# Fitting a nanobody to a mixed surface on an M15A peptidase domain

How do you cover exposed hydrophobic side chains when charged ones lie right beside them? That was the problem at this site, where proline, valine, leucine and phenylalanine sat among lysine, arginine and acidic residues. Burying nonpolar surface is generally favorable, but burying a charge without a partner is costly.

The target was a Peptidase M15A C-terminal domain-containing protein from a hydrothermal vent metagenome, possibly just one domain of it: MSLIFFKMDEFVCGCGCGRNEIDPGFVAILDKIRTTYYDRPLVVTSGYRCPEWDKKVGGKGNHPTGSAVDMLVSKGTNMYDFTQACFAMGIPRVIVYRDKPHIHIDTVADKPKGVFVL

The starting binder was a 122-residue nanobody: QVQLQESGGGLVQPGGSLRLSCSASGSISSFYVVGWYRQALGKQRELVANIFDDGSIFYIDSVKGRFTISRDNAKNMVYLQMNSLKPEDTAVYFCNAYELTGSSIYGVEAYWGQGTQVTVSS

A model of the two together, with the target as the first chain:
Amino acid sequence: MSLIFFKMDEFVCGCGCGRNEIDPGFVAILDKIRTTYYDRPLVVTSGYRCPEWDKKVGGKGNHPTGSAVDMLVSKGTNMYDFTQACFAMGIPRVIVYRDKPHIHIDTVADKPKGVFVL
Amino acid sequence: QVQLQESGGGLVQPGGSLRLSCSASGSISSFYVVGWYRQALGKQRELVANIFDDGSIFYIDSVKGRFTISRDNAKNMVYLQMNSLKPEDTAVYFCNAYELTGSSIYGVEAYWGQGTQVTVSS
């Protein structure tokens, strides 16, 4: 798949191990969101996480699947527009954080769909 | 190609204040988000504060009410005013920016300064 706005190396594990098992199909969805529905830059703050790194940062196993991403999106209008774009592409899970500047989205299998506040 | 340079770090007693500055070699009006990260010895780099191009500001809970981020687009400067400093604020502080419209049409470019040391000790 030819990506327009994302490079695969943006999703490499943040621990420095060099692993990147991000799902190419998931990245294609992110690229489509950016090209078709949400016309602003998207900064990836976390993509794939190796299992050890995910545990160390308090993760719940989403990012090791390669089907989850955290992105910098300002709260308010931009977050509304981004979330709307995610739903247009069938993204089932969105997590908003009180104490973090990013939003989490994922397509992890067998988890309840919804918008969650943590 | 943008270069970021921090200044204003130093040694201060608990309860003291410092103002960090970050100068940019290019126009900061093109940045989607600018901010400050910090890294304490033996720890991972962590976000401290961000200011987005729409004016939205984010602070982590441990600095909220004590630190103030601001930008001066005319002077290409980003500031972090740090008041009521605590020993846990001791770290190297890095200025960071993500380009809104850079030379790359396929991604968002990240720029980092070299860091400035802040030490808060009794």

Numbering is sequential along each chain and follows no antibody scheme. All structures and shifts in binding came from computation, not experiment. A script chose the changes, and each design was compared with the parent sequence, meaning the best one up to that point.

## CDR3 and the target's N-terminal stretch

The first design, Y106R, left the modelled interface about level. The binder's Tyr106 had only grazed the target's Ile4 and Lys7. Arginine formed a salt bridge with the target's Glu10, but it also lay against Lys7, bringing two positive charges together. Attraction and repulsion may have cancelled, and the change was not kept.

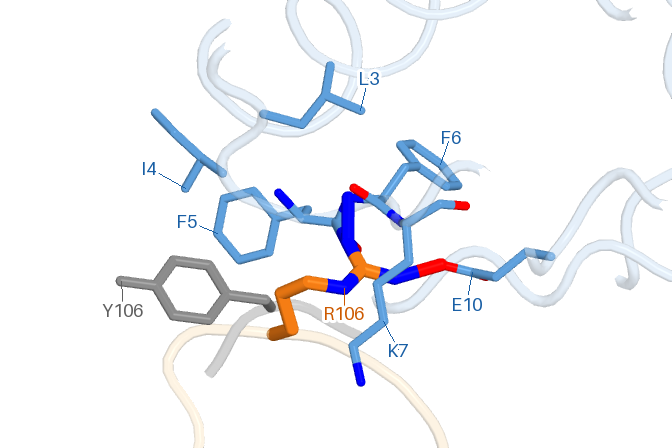
Y106R beside the target's Ile4, Lys7 and Glu10, with the old side chain gray, the new one orange and target residues blue. Each close-up shows one of several predicted models, with close polar atoms joined by dashes; the text follows the consensus of the predictions, so the two can differ.

With G107P, the modelled interface was essentially unchanged. The binder's Gly107 had brushed the target's Phe5, while proline rested against Lys7 and Glu10. A nonpolar ring may gain little from such charged neighbors. The starting sequence remained the parent.

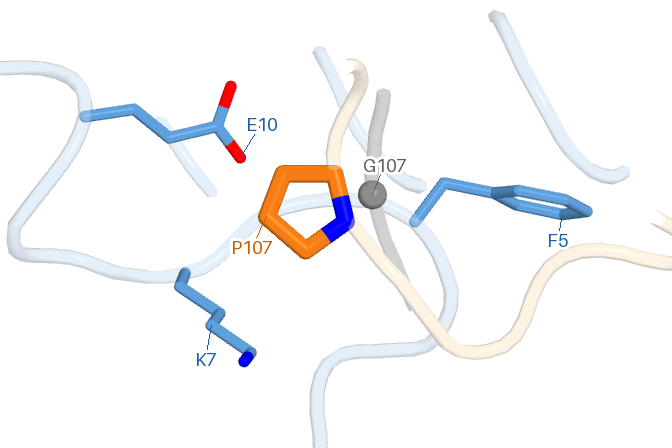
G107P with the target's Phe5, Lys7 and Glu10.

## CDR2 and the surface around the target's Ser74

S56D made the modelled interface deteriorate. The binder's Ser56 had been in light contact with the target's Ser74 and Lys75. An acid near a lysine looks reasonable, but this design could not be placed reliably on the target, so no contacts explained the loss. It was dropped.

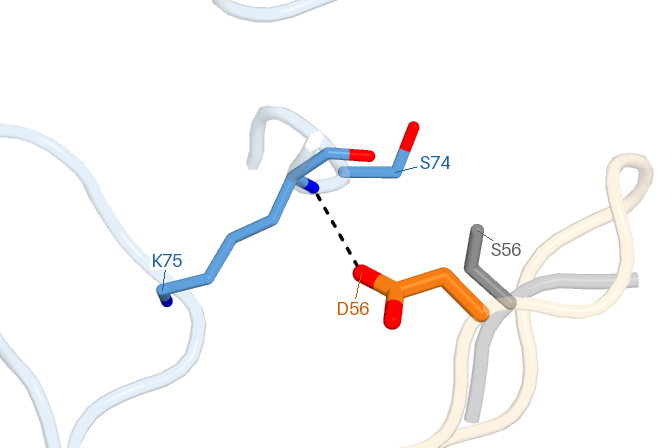
S56D near the target's Ser74 and Lys75.

The modelled interface also deteriorated when N50I and F58Q were made together. The binder's Asn50 had skimmed the target's Leu72 and Pro101, and its Phe58 had lain across the target's Asp99, Lys100 and Pro101. No dependable binding geometry emerged. Losing an aromatic face against proline is a plausible cause, but neither change was tested alone, and neither was kept.

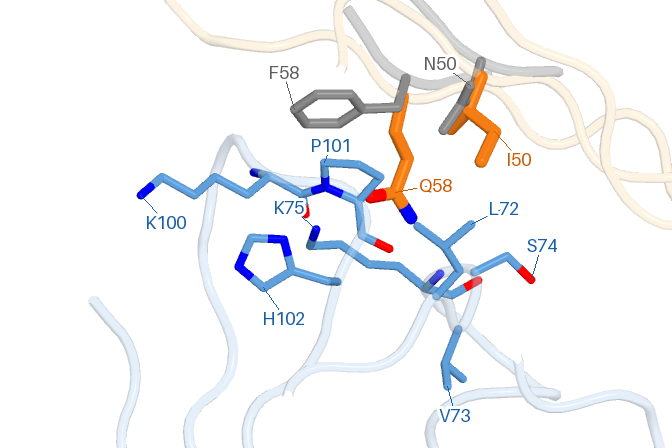
N50I and F58Q with the target's Leu72, Lys100 and Pro101.

D54H led the modelled interface to deteriorate and was discarded. The binder's Asp54 had hydrogen-bonded to the target's Ser74. Histidine can form hydrogen bonds too, but it is bulkier and lacks the negative charge, so it may not have suited that spot. The variant's position on the target was too uncertain to check this.

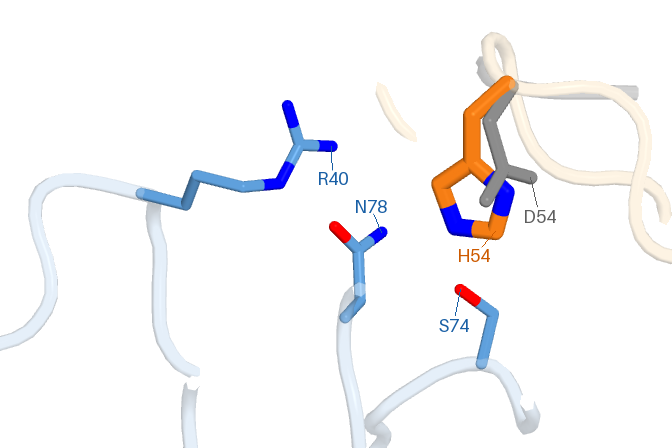
D54H laid onto the earlier design's pose, near the target's Arg40, Ser74 and Asn78.

## The CDR2 and CDR3 contacts together

Combining S56D with I105R improved the modelled interface, and this design became the parent sequence. Where serine had made glancing contact, the binder's Asp56 now sat against the target's Ser74 and hydrogen-bonded to the backbone of Lys75. The binder's Ile105 had grazed the target's Ile4, and Arg105 lightly reached Leu3, Ile4 and Phe5.

Since S56D alone had been unfavorable, the arginine appears to have mattered, although its faint contacts do not show how. I105R was never tried alone, so it may have needed the aspartate.

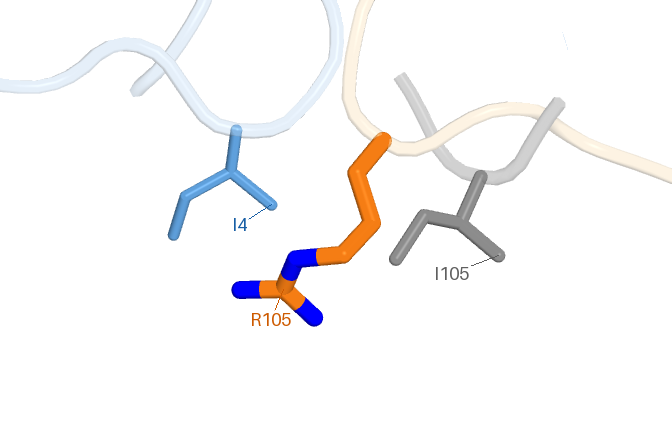
I105R beside the target's Ile4.

Next came Y106R with G107P, and the modelled interface improved greatly. In the parent, the binder's Tyr106 had leaned on the target's Lys7, and Gly107 had made a backbone hydrogen bond with the target's Phe5. Proline has no amide hydrogen to donate, and that bond disappeared, but its ring settled against the target's Phe5, Phe6 and Lys7. Arg106 only brushed the target's Ile4 and Phe5.

Elsewhere, the binder's Thr101 gained a hydrogen bond to the target's Arg34, Arg105 came to rest on the target's Phe5, and Tyr32 gained contact with the target's Arg40. This suggests that CDR3 had reseated itself. Each change had been neutral in the starting sequence, so the gain could reflect their pairing, the new background, or both. Both were carried forward.

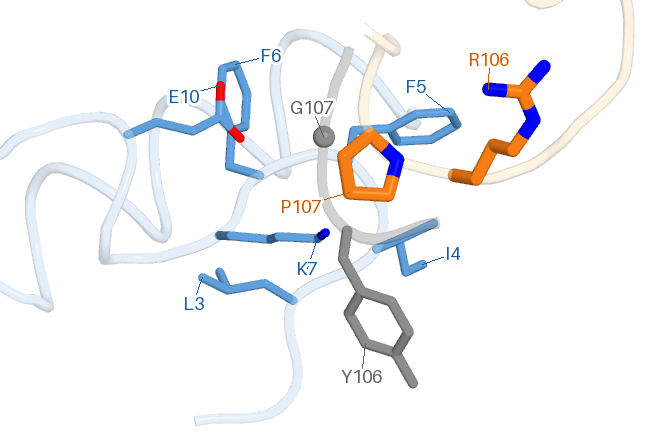
Y106R and G107P along the target's Ile4, Phe5, Phe6 and Lys7.

## CDR1, the target's Pro41 patch and the flanking loops

Y32M improved the modelled interface and was adopted into the parent sequence. The binder's Tyr32 had touched the target's Arg40, Pro41 and Val43 and hydrogen-bonded to the backbone of Leu72. Methionine kept only the Pro41 contact, so the contacts alone do not explain the gain. Perhaps a slimmer, flexible, nonpolar side chain fitted this patch with less strain.

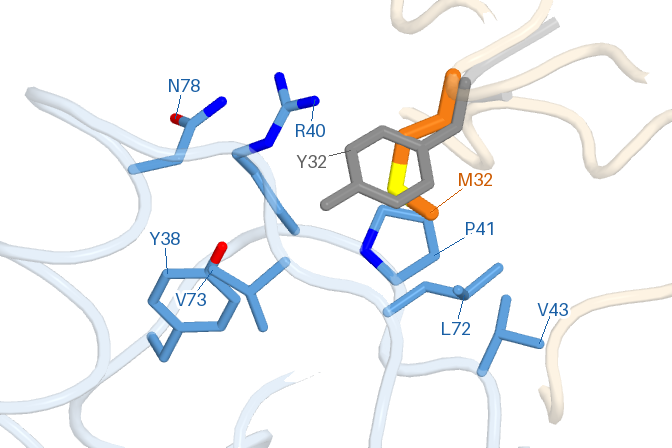
Y32M with the target's Arg40, Pro41, Val43 and Leu72.

After D56R and S104D, the modelled interface deteriorated sharply. The binder's Asp56 had held the target's Ser74 and the Lys75 backbone, while Ser104 had only skimmed the target's Phe5. The variant had no trustworthy placement. Arginine near a lysine could be repulsive, and an acid near phenylalanine could be costly to bury, but the two effects cannot be separated. The parent sequence stayed.

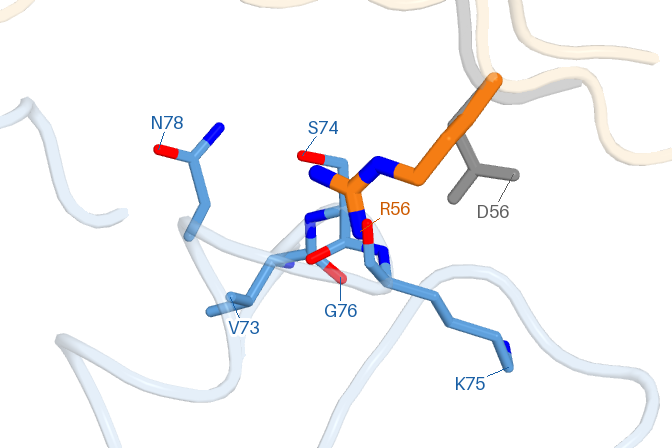
D56R laid onto the earlier design's pose, near the target's Ser74 and Lys75.

M32D brought a large deterioration in the modelled interface and was rejected. The binder's Asp32 made a salt bridge with the target's Arg40 but gave up methionine's contact with Pro41. In the parent, the binder's Asp53 already paired with that arginine, so another acid may have added little while putting charge beside a nonpolar patch. Both tyrosine and methionine had covered Pro41.

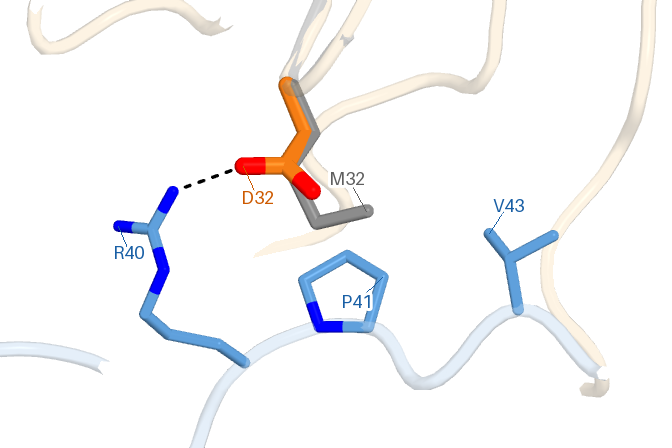
M32D with the target's Arg40, Pro41 and Val43.

With F58Y and L100W, the modelled interface deteriorated. The binder's Tyr58 covered the target's Asp99, Lys100 and Pro101 just as phenylalanine had. The binder's Trp100 kept leucine's contact with the target's Pro41 and also reached Arg40. Neither the added hydroxyl nor the larger ring brought a new hydrogen bond, but the contacts do not reveal which change hurt. Both were left behind.

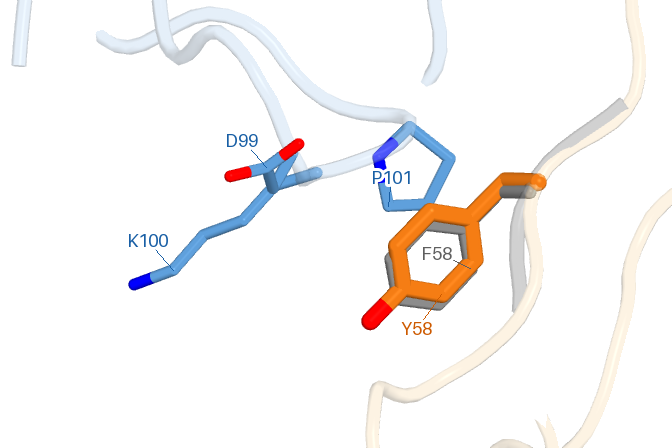
F58Y against the target's Asp99, Lys100 and Pro101.

## Polar and nonpolar contacts along CDR2 and CDR3

The pair D53E and P107L made the modelled interface deteriorate severely. The binder's Asp53 had formed a salt bridge with the target's Arg40, whereas glutamate, one methylene longer, found no lasting partner. Leu107 still touched the target's Phe5 and Lys7 but lost proline's contact with Phe6.

The binder's Phe52 also left the target's Pro101, and Arg105 left the target's Ile4 and Phe5. New contacts from the binder's Val33, Gln44 and Arg106, to the target's Leu72, Trp53 and Phe5 respectively, evidently did not compensate. Either change could have been responsible, and neither was retained.

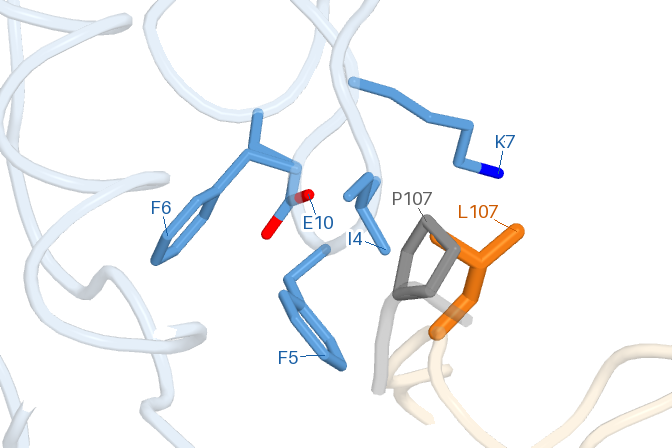
P107L beside the target's Phe5, Phe6 and Lys7.

For D56L, the deterioration of the modelled interface was large. The binder's Leu56 lay against the target's Ser74 and Lys75, but it could not reproduce aspartate's hydrogen bond to the Lys75 backbone. Because this change was made alone, it showed that aspartate was preferred in this background, probably for that polar interaction. Asp56 stayed.

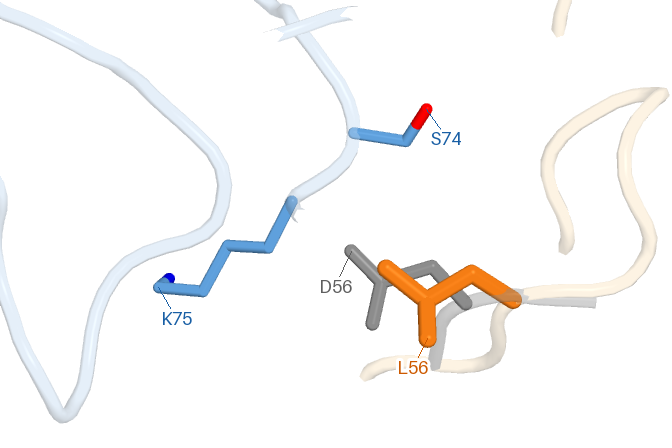
D56L next to the target's Ser74 and Lys75.

The modelled interface deteriorated steeply with D54L. The binder's Asp54 had hydrogen-bonded to the target's Ser74, and leucine offered only a faint touch on the target's Asn78. Together with the histidine result, this suggests that the position favors a compact, negatively charged hydrogen-bond acceptor. The aspartate was kept.

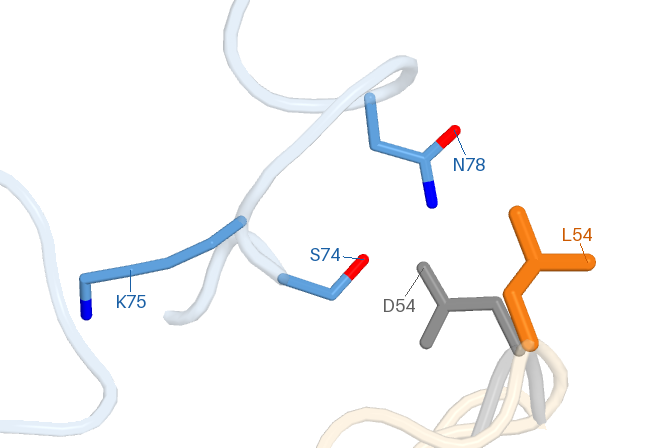
D54L with the target's Ser74, Lys75 and Asn78.

R106G together with V108I caused the modelled interface to deteriorate heavily. The binder's Arg106 had made only marginal contact with the target's Ile4 and Phe5, and glycine gained a backbone hydrogen bond with Ile4. Ile108 added the target's Leu42 to valine's contacts with Pro41 and Val43.

Between them, however, the binder's Pro107 came away from the target's Phe5 and Phe6. Extra flexibility on one side or extra bulk on the other may have displaced it. The parent sequence was unchanged.

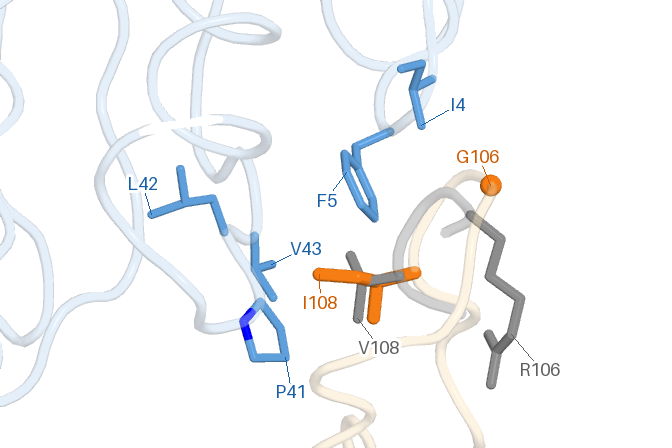
R106G and V108I with the target's Ile4, Phe5, Pro41, Leu42 and Val43.

Under P107N, the modelled interface deteriorated greatly, and the change was not taken up. Proline had rested on the target's Phe5, Phe6 and Lys7. Asparagine touched the target's Phe5, Phe6 and Leu42, restored the backbone hydrogen bond with Phe5, and hydrogen-bonded to Glu10, Arg34 and the Leu42 backbone. Meanwhile, the binder's Arg105 lost its hold on the target's Ile4 and Phe5.

Those new bonds may merely have replaced bonds to water, while the loop lost proline's rigidity. Arg105 had also disengaged in the design containing Leu107, which fits a shaping role for proline.

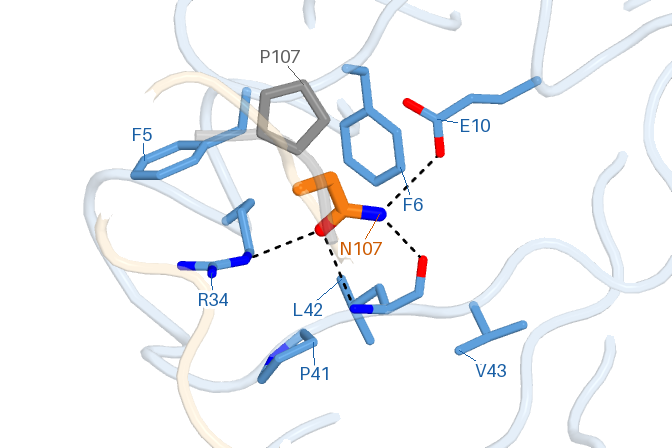
P107N among the target's Phe5, Phe6, Glu10, Arg34 and Leu42.

## What the target wants from a binder

The best design overall carried Y32M, S56D, I105R, Y106R and G107P. Its modelled interface was confidently predicted and greatly improved over the start.

Its sequence was: QVQLQESGGGLVQPGGSLRLSCSASGSISSFMVVGWYRQALGKQRELVANIFDDGDIFYIDSVKGRFTISRDNAKNMVYLQMNSLKPEDTAVYFCNAYELTGSSRRPVEAYWGQGTQVTVSS

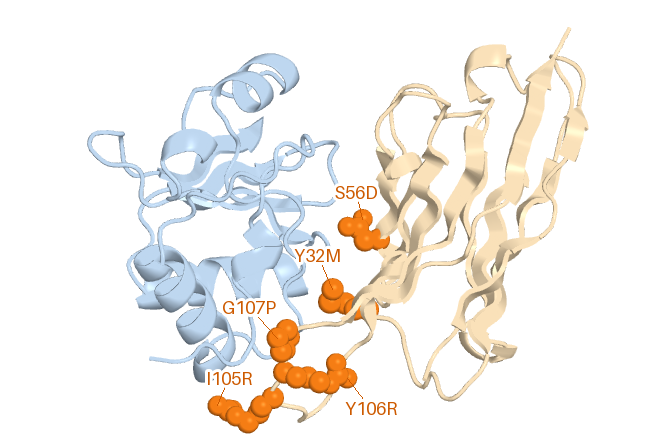
The final complex, with the target pale blue, the binder pale orange and side chains that differ from the start as orange spheres.

The predictions favor nonpolar cover for the target's Pro41 and Val43 patch, supplied by the binder's Met32, Leu100 and Val108. They also favor a rigid Pro107 against the target's Phe5 and Phe6, in a loop carrying Arg105 and Arg106, with Thr101 bonded to the target's Arg34. The binder's aromatic Phe52, Phe58 and Tyr98 covered the surface from the target's Leu72 to Pro101, although none was tested individually.

At the polar edge, the predictions favor short acids on the binder: Asp53 for the target's Arg40, Asp54 for Ser74 and, in the final background, Asp56 for the Lys75 backbone. They argue against leucine at binder positions 54 or 56, histidine at 54, an acid at 32 and giving up Pro107. Extra salt bridges or hydrogen bonds were not favored when they came at the expense of nonpolar contact with the target's Pro41 or N-terminal stretch.